# Antibody mutations against a CENP-V/GFA domain-containing protein

Target, a CENP-V/GFA domain-containing protein: MSNIGSCLCHKVKFSVPCEIKTVYHCHCSLCRKQTGTGANAATLVKENQFKWLMGKEYVATYKKETGFTSSFCNRCGSPVPNKINGTNYMWIPLGLLEQPFKPDLKLNFCIESKHDWVVLGDAHKNFAHLPELEEFLKFFE

Starting Fv, numbered sequentially along each chain: VH: EVQLQQSGPELEKPGASVKISCKASGYGSSMIQANWVKQSNGKSLEWIGNINSWFVKISYNQKFKGRATLTVDKSSSTAYMQLKSLTSEDSAVYYCARAGHDKDDFDYWGQGTTLTVSS VL: DIQMTQSPASLSASVGETVTITCRASKNIYDELAWYQQKQGKSPQLLVYNAFLLAEGVPSRFSGSGSGTQFSLKINSLQPEDFGSYYCQHTYKFPWTFGGGTKLEIK

This is the structural model for those sequences.
Amino acid sequence: MSNIGSCLCHKVKFSVPCEIKTVYHCHCSLCRKQTGTGANAATLVKENQFKWLMGKEYVATYKKETGFTSSFCNRCGSPVPNKINGTNYMWIPLGLLEQPFKPDLKLNFCIESKHDWVVLGDAHKNFAHLPELEEFLKFFE
Amino acid sequence: EVQLQQSGPELEKPGASVKISCKASGYGSSMIQANWVKQSNGKSLEWIGNINSWFVKISYNQKFKGRATLTVDKSSSTAYMQLKSLTSEDSAVYYCARAGHDKDDFDYWGQGTTLTVSS
Amino acid sequence: DIQMTQSPASLSASVGETVTITCRASKNIYDELAWYQQKQGKSPQLLVYNAFLLAEGVPSRFSGSGSGTQFSLKINSLQPEDFGSYYCQHTYKFPWTFGGGTKLEIK
Repeated sequence: MSNIGSCLCHKVKFSVPCEIKTVYHCHCSLCRKQTGTGANAATLVKENQFKWLMGKEYVATYKKETGFTSSFCNRCGSPVPNKINGTNYMWIPLGLLEQPFKPDLKLNFCIESKHDWVVLGDAHKNFAHLPELEEFLKFFE
Repeated sequence: EVQLQQSGPELEKPGASVKISCKASGYGSSMIQANWVKQSNGKSLEWIGNINSWFVKISYNQKFKGRATLTVDKSSSTAYMQLKSLTSEDSAVYYCARAGHDKDDFDYWGQGTTLTVSS
Repeated sequence: DIQMTQSPASLSASVGETVTITCRASKNIYDELAWYQQKQGKSPQLLVYNAFLLAEGVPSRFSGSGSGTQFSLKINSLQPEDFGSYYCQHTYKFPWTFGGGTKLEIK
């Protein structure tokens, strides 16, 4: 089943033609500042299971010196998918997905960095910090 | 509490190489972002480089590029810095320092490793 | 590269006095500046990050201020344990350079 996502202004669209089984919220400061909210709600999918449908020319990217990358629609500001450096995974912001879906696994990362006013949702696993990249990726296989 | 334990003092000759280790231990001890700093004459601090194993990026101060090599063994939470083609100017104390995944300031430092390069 | 100019290079003061150390960046680094304390024979320790935020466990007599290119570290009511060396460092762009240091000595 193909999952379709779009930014707020609908100029950027993408598809994820696979079942989304794992989702997460990350509470680190990079994720909070990227979204302007208490956490980043996202999933990862393999690069070969991701397609831009339209509007890639509206995607702008900010890169930190340390390697963090934030892609967004330059018309409306919505965070949009980007490739995770050094991997074959695409980062997918869940709020852009048009249709509801039911994941099997829900994770919270970096809860030690969470602001006190954030209400932590139900999850199968909670992590104080971000695990090593290889361990993190195994949740999305 | 995170602790960074560095390998012991090194005595080397000009032209040799040295590899200094830095092992993280304790709660939250992941070595995702490791930095190396040289302190000369007990005063001057120089940033050597950064290795970020999560974003898969290694960056060097140009002064050390080509001579310094940074690596991380994730399974042992140990960072390494290799410095080759040593000269007497490399005699210094070398620190490893950790920055968190999402922070760039150095919240934990190793105890330092003294390197003496003499003929 | 962004150069950090720290002053004074040394400073003598008595217990109970208030001292200020300054740091200037050659380019705008916004608030991406940290301060470290290094006691003799020890590793540096983080005091201040993001120019004005105290690291965990740092006494409130320490304060950082500034933005852009000019920054200060202020130590109110000096205690015996505050003597040592202080360094600023920017974390805006690589290389992450340090100031030349300030040695704070007992008068």

Effects on binding were inferred from predicted complexes, so both structures and outcomes were computed rather than measured.

## CDR-H2 and the surrounding loops

Round 1 made the CDR-H2 mutation VH F55->L, which was predicted to be severely damaging. The phenylalanine had rested against target L30, T66, G67 and F68, while its backbone hydrogen-bonded to target N85. With leucine, the antibody could not be placed reliably on the target. Leucine is also hydrophobic, but it probably covered this patch less well than a broad, flat ring.

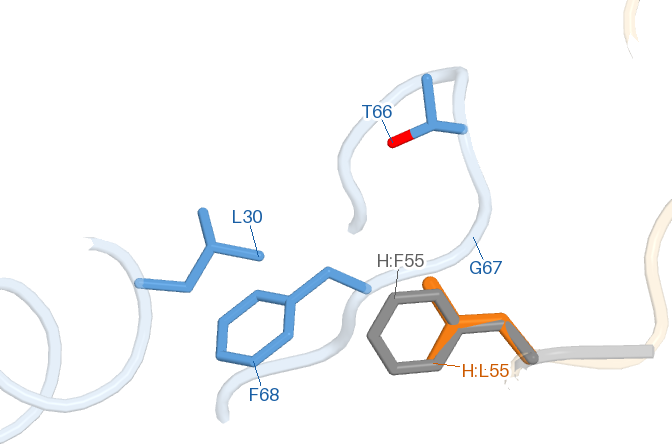
VH F55->L beside target L30, T66, G67 and F68, with the old side chain gray, the new one orange and the target's residues blue. Each close-up shows one of several predicted models, with close polar atoms joined by dashes; the text goes by what most predictions agree on, which may be fewer bonds.

In round 2, VH S30->T in CDR-H1 was predicted to be tolerated, with no clear gain or loss. Serine had hydrogen-bonded to target E132, whereas threonine only grazed target L130 and E132. That bond therefore seemed dispensable, and serine was kept.

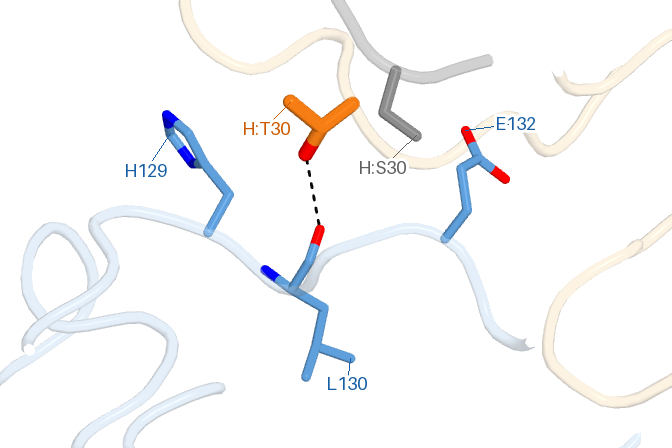
VH S30->T near target H129, L130 and E132.

The CDR-L2 mutation VL L53->R, in round 3, was predicted to be advantageous and became part of the best design so far. Neither leucine nor arginine touched the target consistently. VH K57 gained a contact with target G67, but the contacts offered no clear explanation for the benefit.

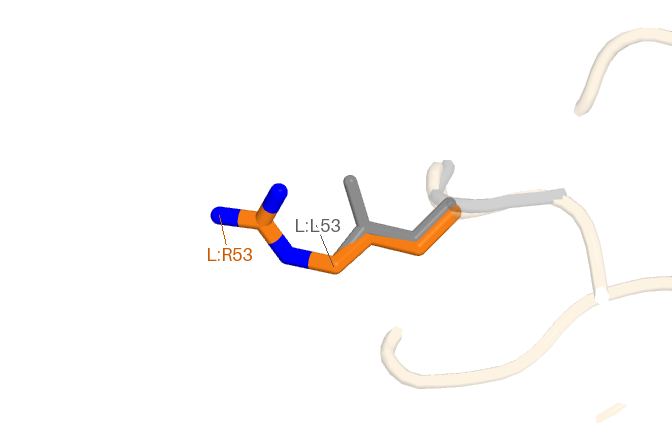
VL L53->R, with the old binder overlaid on the new pose and no target residue near enough to draw.

Round 4 combined VH Q33->S/N52->G/W54->F, and the prediction was severely damaging. VH Q33 had brushed target T66, and VH N52 had hydrogen-bonded to that residue's backbone. VH W54 had lain against target L130, E132, L133 and F136 and bonded to the backbone of target P131. The variant had no dependable binding mode. Shrinking all these side chains may have removed too much support, though no one mutation could be blamed.

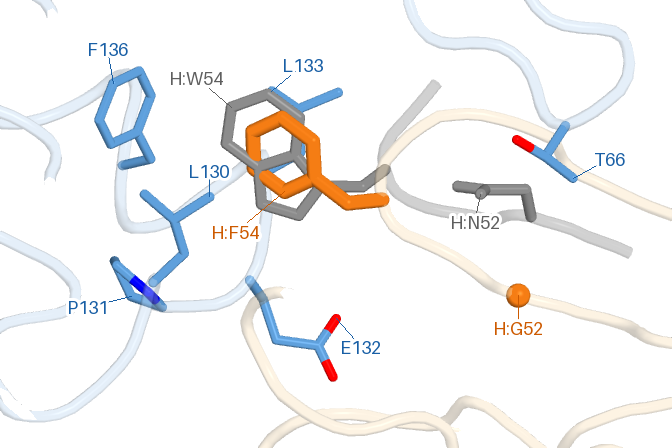
VH W54->F/N52->G with target T66, L130, P131, E132, L133 and F136.

For round 5, VH F55->A/VL Y92->L/VL K93->L was predicted to be highly damaging. Alanine kept the backbone bond to target N85 and the contact with target G67, but no longer reached target L30 or F68. In CDR-L3, VL L92 skimmed target E65 and VL L93 sat against it, while VH K57 lost its packing with target E65 and G67. In light of round 1, the missing ring was a likely contributor.

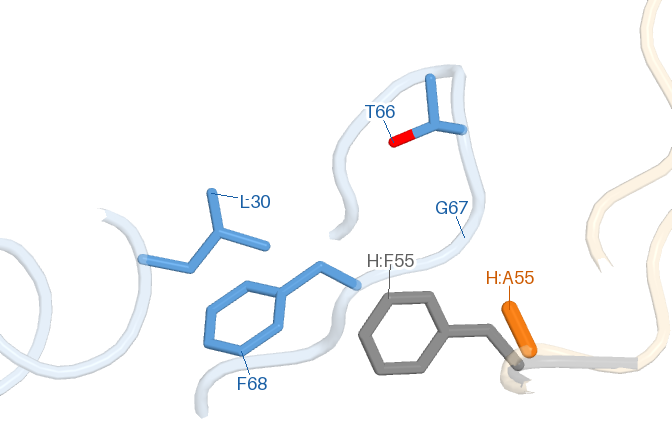
VH F55->A beside target L30, T66, G67 and F68.

Round 6 tried VH W54->Y/VH H101->F/VL K93->Y, a set predicted to be damaging. VH Y54 retained the bond to target P131 and much of tryptophan's footprint, but lost target F136. In CDR-H3, VH F101 added target L30 to histidine's contacts with target C28 and L130, and VL Y93 settled against target E65. These additions may not have compensated for the smaller ring at VH 54, although the effects were not separated.

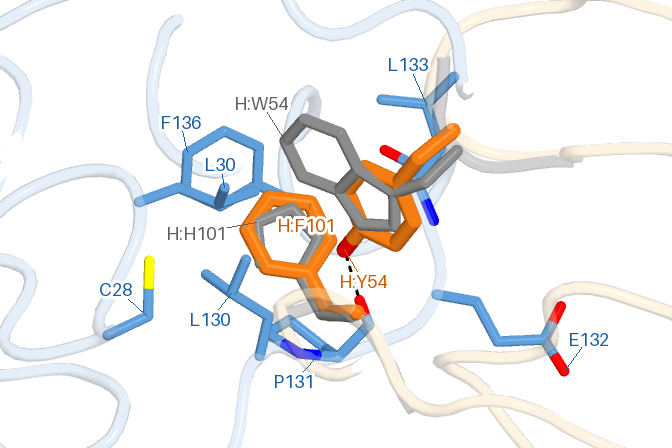
VH W54->Y/H101->F among target C28, L30, L130, P131, E132, L133 and F136.

## CDR-H1 and CDR-H3

In round 7, VH G28->N/I32->H/G100->R was predicted to be advantageous, and all three mutations joined VL R53 in the best design so far. VH N28 reached target H129, where glycine had made no lasting contact. VH I32 had only brushed target L130, but histidine lay against it and hydrogen-bonded to the backbone of target P131. Its ring can offer both a packing surface and a donor, which seemed to suit this loop.

VH R100, like the glycine before it, had no consistent target partner. The framework residue VH K74 gained a salt bridge with target E134. This round alone could not apportion the credit.

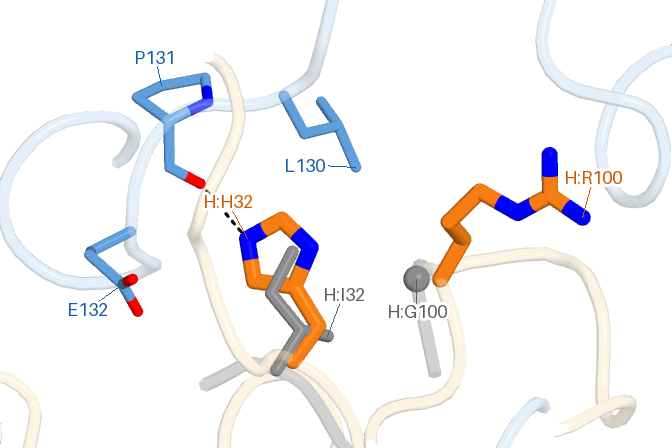
VH I32->H/G100->R with target L130, P131 and E132.

Round 8 introduced VH V56->Y/H101->W/D102->Y and was predicted to be severely damaging. VH V56 had fitted against target N85 and G86, and VH H101 against target C28 and L130. VH D102 had nestled by target C28, S29 and L30, hydrogen-bonding to S29. No convincing complex emerged, perhaps because the larger rings crowded the interface or because the polar anchor was gone.

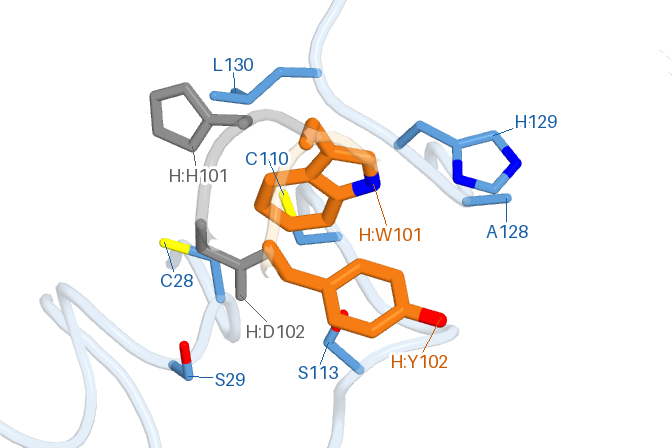
VH D102->Y/H101->W, overlaid on the earlier design's pose, with target C28, S29, C110, S113, A128, H129 and L130.

Tested alone in round 9, VH D102->Y was also predicted to be severely damaging. Tyrosine still touched target C28 and L30 and newly reached target C110 and L130, but it gave up the hydrogen bonds to both the side chain and backbone of target S29. The bonds from VH S30 to target E132 and from VH N52 to target T66 also disappeared. A short carboxylate able to accept hydrogen bonds apparently mattered more here than extra surface.

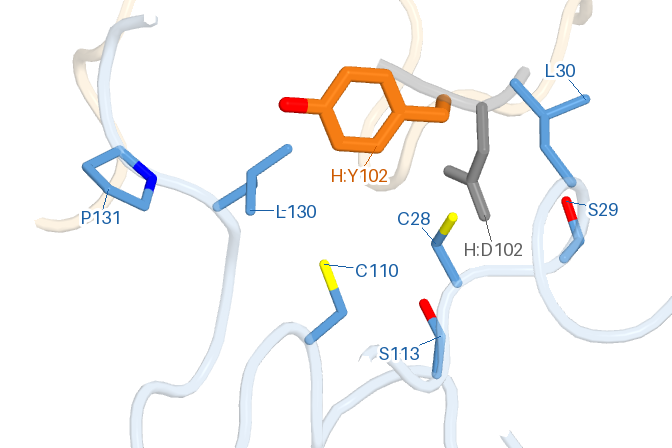
VH D102->Y among target C28, S29, L30, C110, S113, L130 and P131.

## The hydrophobic patches and nearby polar contacts

Round 10 made VH W54->V, with a damaging result predicted. Valine touched only target L130, losing target L133, F136 and the bond to P131. VH H32 lost its own bond to target P131, and VH K74 its salt bridge, although VH R100 gained a hydrogen bond to target S113. As with tyrosine in round 6, target F136 went uncontacted, suggesting that tryptophan's long ring system was needed to span the patch.

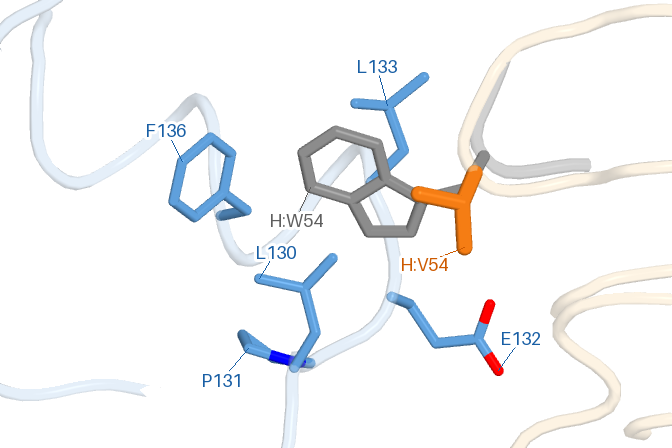
VH W54->V beside target L130, P131, E132, L133 and F136.

The combination VH F55->L/VH V56->I/VL K93->F was predicted to be damaging in round 11. VH L55 kept target G67, F68 and the backbone bond to N85, but lost target L30. VH I56 exchanged packing against target N85 for target L133, VL F93 rested on target E65, and VH H32 lost its bond to target P131. Leucine at VH 55 was less costly than in round 1, but both the background and the accompanying mutations differed.

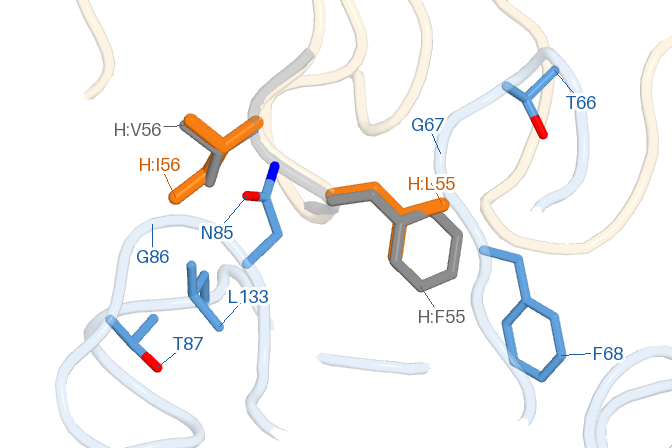
VH F55->L/V56->I with target T66, G67, F68, N85, G86, T87 and L133.

Round 12 brought together VH F55->Y/H101->K/D104->E, which was predicted to be highly damaging. VH Y55 lost target L30, VH K101 lost target C28, and VH D102 lost a bond to the backbone of target S29. VH E104 preserved aspartate's salt bridge with target K64, while VH Y27 gained contacts with target E112 and H129. The losses clustered on the target's C28 to L30 stretch, suggesting that chemically modest changes could together loosen the hold there.

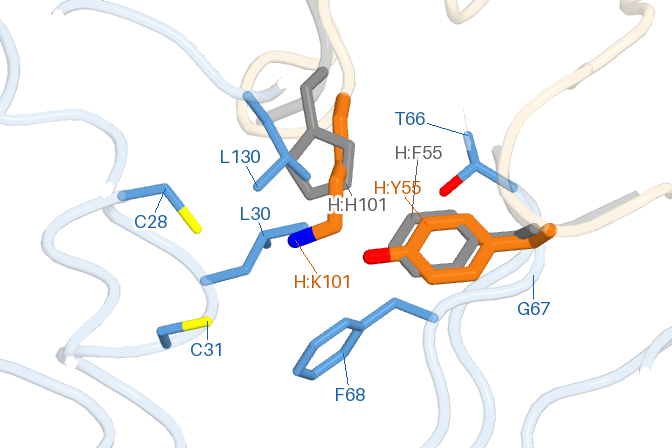
VH F55->Y/H101->K among target C28, L30, C31, T66, G67, F68 and L130.

In round 13, severely damaging was again the prediction, this time for VH Y27->H/VH D102->V/VL W96->H. VH Y27 had only skirted target E112, A128 and H129, whereas VL W96 had leaned on target T66. The variant could not be positioned with any certainty. Valine's side chain cannot hydrogen-bond to target S29 as aspartate's could, which agreed with round 9, but the other mutations may have contributed.

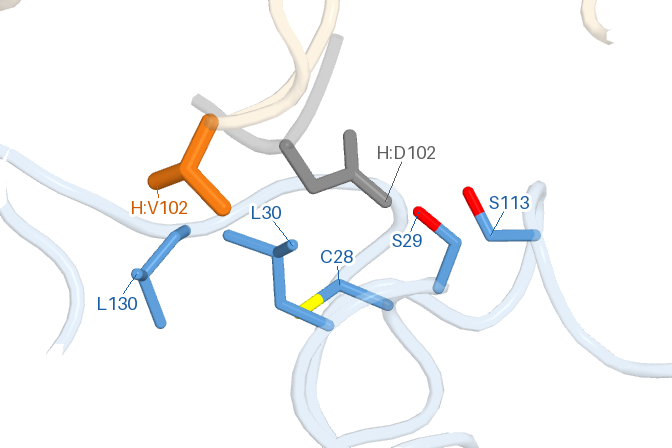
VH D102->V near target C28, S29, L30, S113 and L130.

## Contacts along the target's loops

Round 14 restored the starting residue with VH H32->I, a reversal predicted to be damaging. Isoleucine only grazed target L130 and P131, and the hydrogen bond to P131 vanished. So did the bonds from VH S30 to target E132 and from VH N52 to target T66. Because VH N28 and R100 remained, this comparison showed that histidine itself contributed to the predicted advantage.

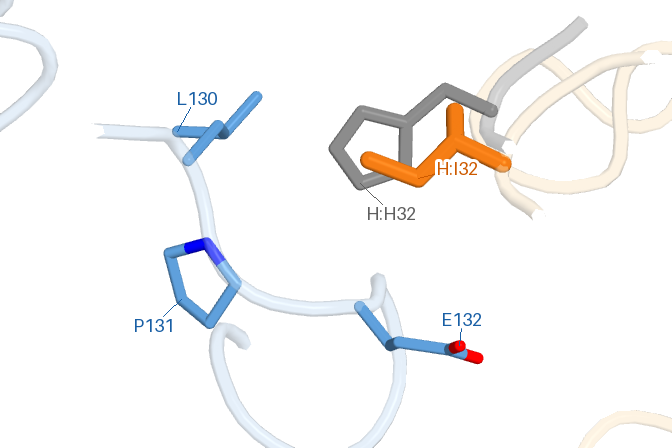
VH H32->I beside target L130, P131 and E132.

VH H32->V, in round 15, was predicted to be severely damaging. Valine made no sustained contact with the target, and VH N52 again lost its bond to target T66. Neither aliphatic side chain could donate a hydrogen bond, and the shorter one fared worse, so both polarity and reach seemed to matter.

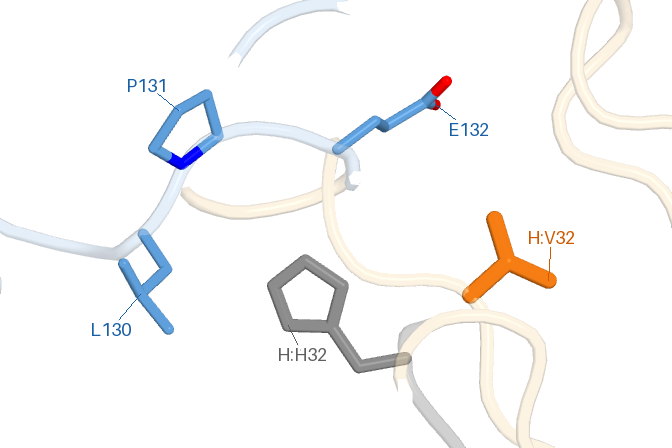
VH H32->V beside target L130, P131 and E132.

Round 16 enlarged a CDR-L3 ring with VL F94->W, and this was predicted to be damaging. Both residues lay against target E65 and T66, but the hydrogen bond made by phenylalanine's backbone gave way to one from tryptophan's side chain to the backbone of target E65. VH D102 lost its packing with target S29, while VH Y27 engaged target E112 and H129. The larger ring may have shifted the antibody, though the contacts did not settle the cause.

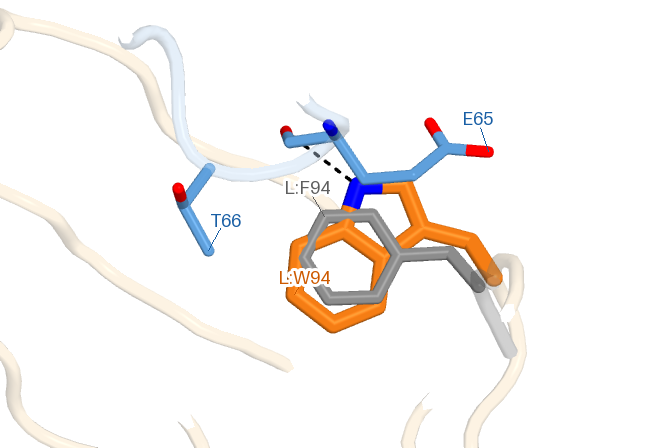
VL F94->W with target E65 and T66.

In round 17, VH V56->L was predicted to be tolerated, leaving the best design so far unchanged. Leucine kept the backbone bond to target N85 and the contact with target G86, and traded packing against target N85 for target L133. VL F94 lost touch with target T66. A bond made through the backbone can survive a side-chain swap, which may explain the tolerance.

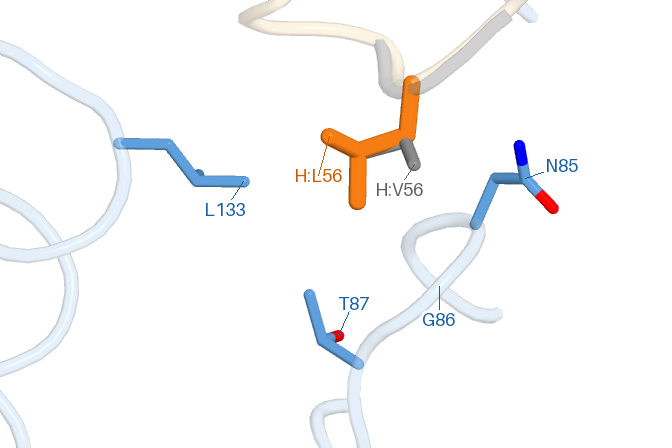
VH V56->L near target N85, G86, T87 and L133.

## The whole interface

The best design overall came from round 7 and carried VH G28->N/I32->H/G100->R together with VL L53->R. It was predicted to bind far better than the starting Fv, with moderate confidence in the modelled interface.

Final sequence: VH: EVQLQQSGPELEKPGASVKISCKASGYNSSMHQANWVKQSNGKSLEWIGNINSWFVKISYNQKFKGRATLTVDKSSSTAYMQLKSLTSEDSAVYYCARARHDKDDFDYWGQGTTLTVSS VL: DIQMTQSPASLSASVGETVTITCRASKNIYDELAWYQQKQGKSPQLLVYNAFRLAEGVPSRFSGSGSGTQFSLKINSLQPEDFGSYYCQHTYKFPWTFGGGTKLEIK

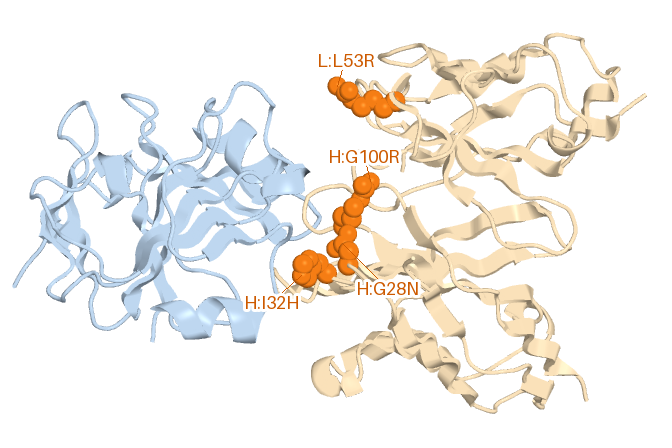
The whole final complex, with the target pale blue, the binder pale orange and the side chains that differ from the start as orange spheres.

The predictions favored two aromatic anchors in CDR-H2: tryptophan at VH 54 to span target L130, L133 and F136, and phenylalanine at VH 55 to cover target L30, G67 and F68. They also favored precise polar partners, namely histidine at VH 32 for the backbone of target P131 and aspartate at VH 102 for target S29. Phenylalanine was preferred to tryptophan at VL 94, beside target E65 and T66.

VH N52, H101 and D104 and VL W96 supplied further contacts but were changed only in combinations, so their individual importance remained uncertain. The same held for VH N28 and R100, while arginine at VL 53 was favored without an evident contact. VH 30 accepted serine or threonine, and VH 56 valine or leucine.

The predictions argued against shrinking the aromatic anchors, putting short aliphatic side chains at VH 32, or trading the hydrogen bonds of VH D102 for hydrophobic bulk. They favored side chains matched in shape and bonding to their patch of the target over those that simply added surface.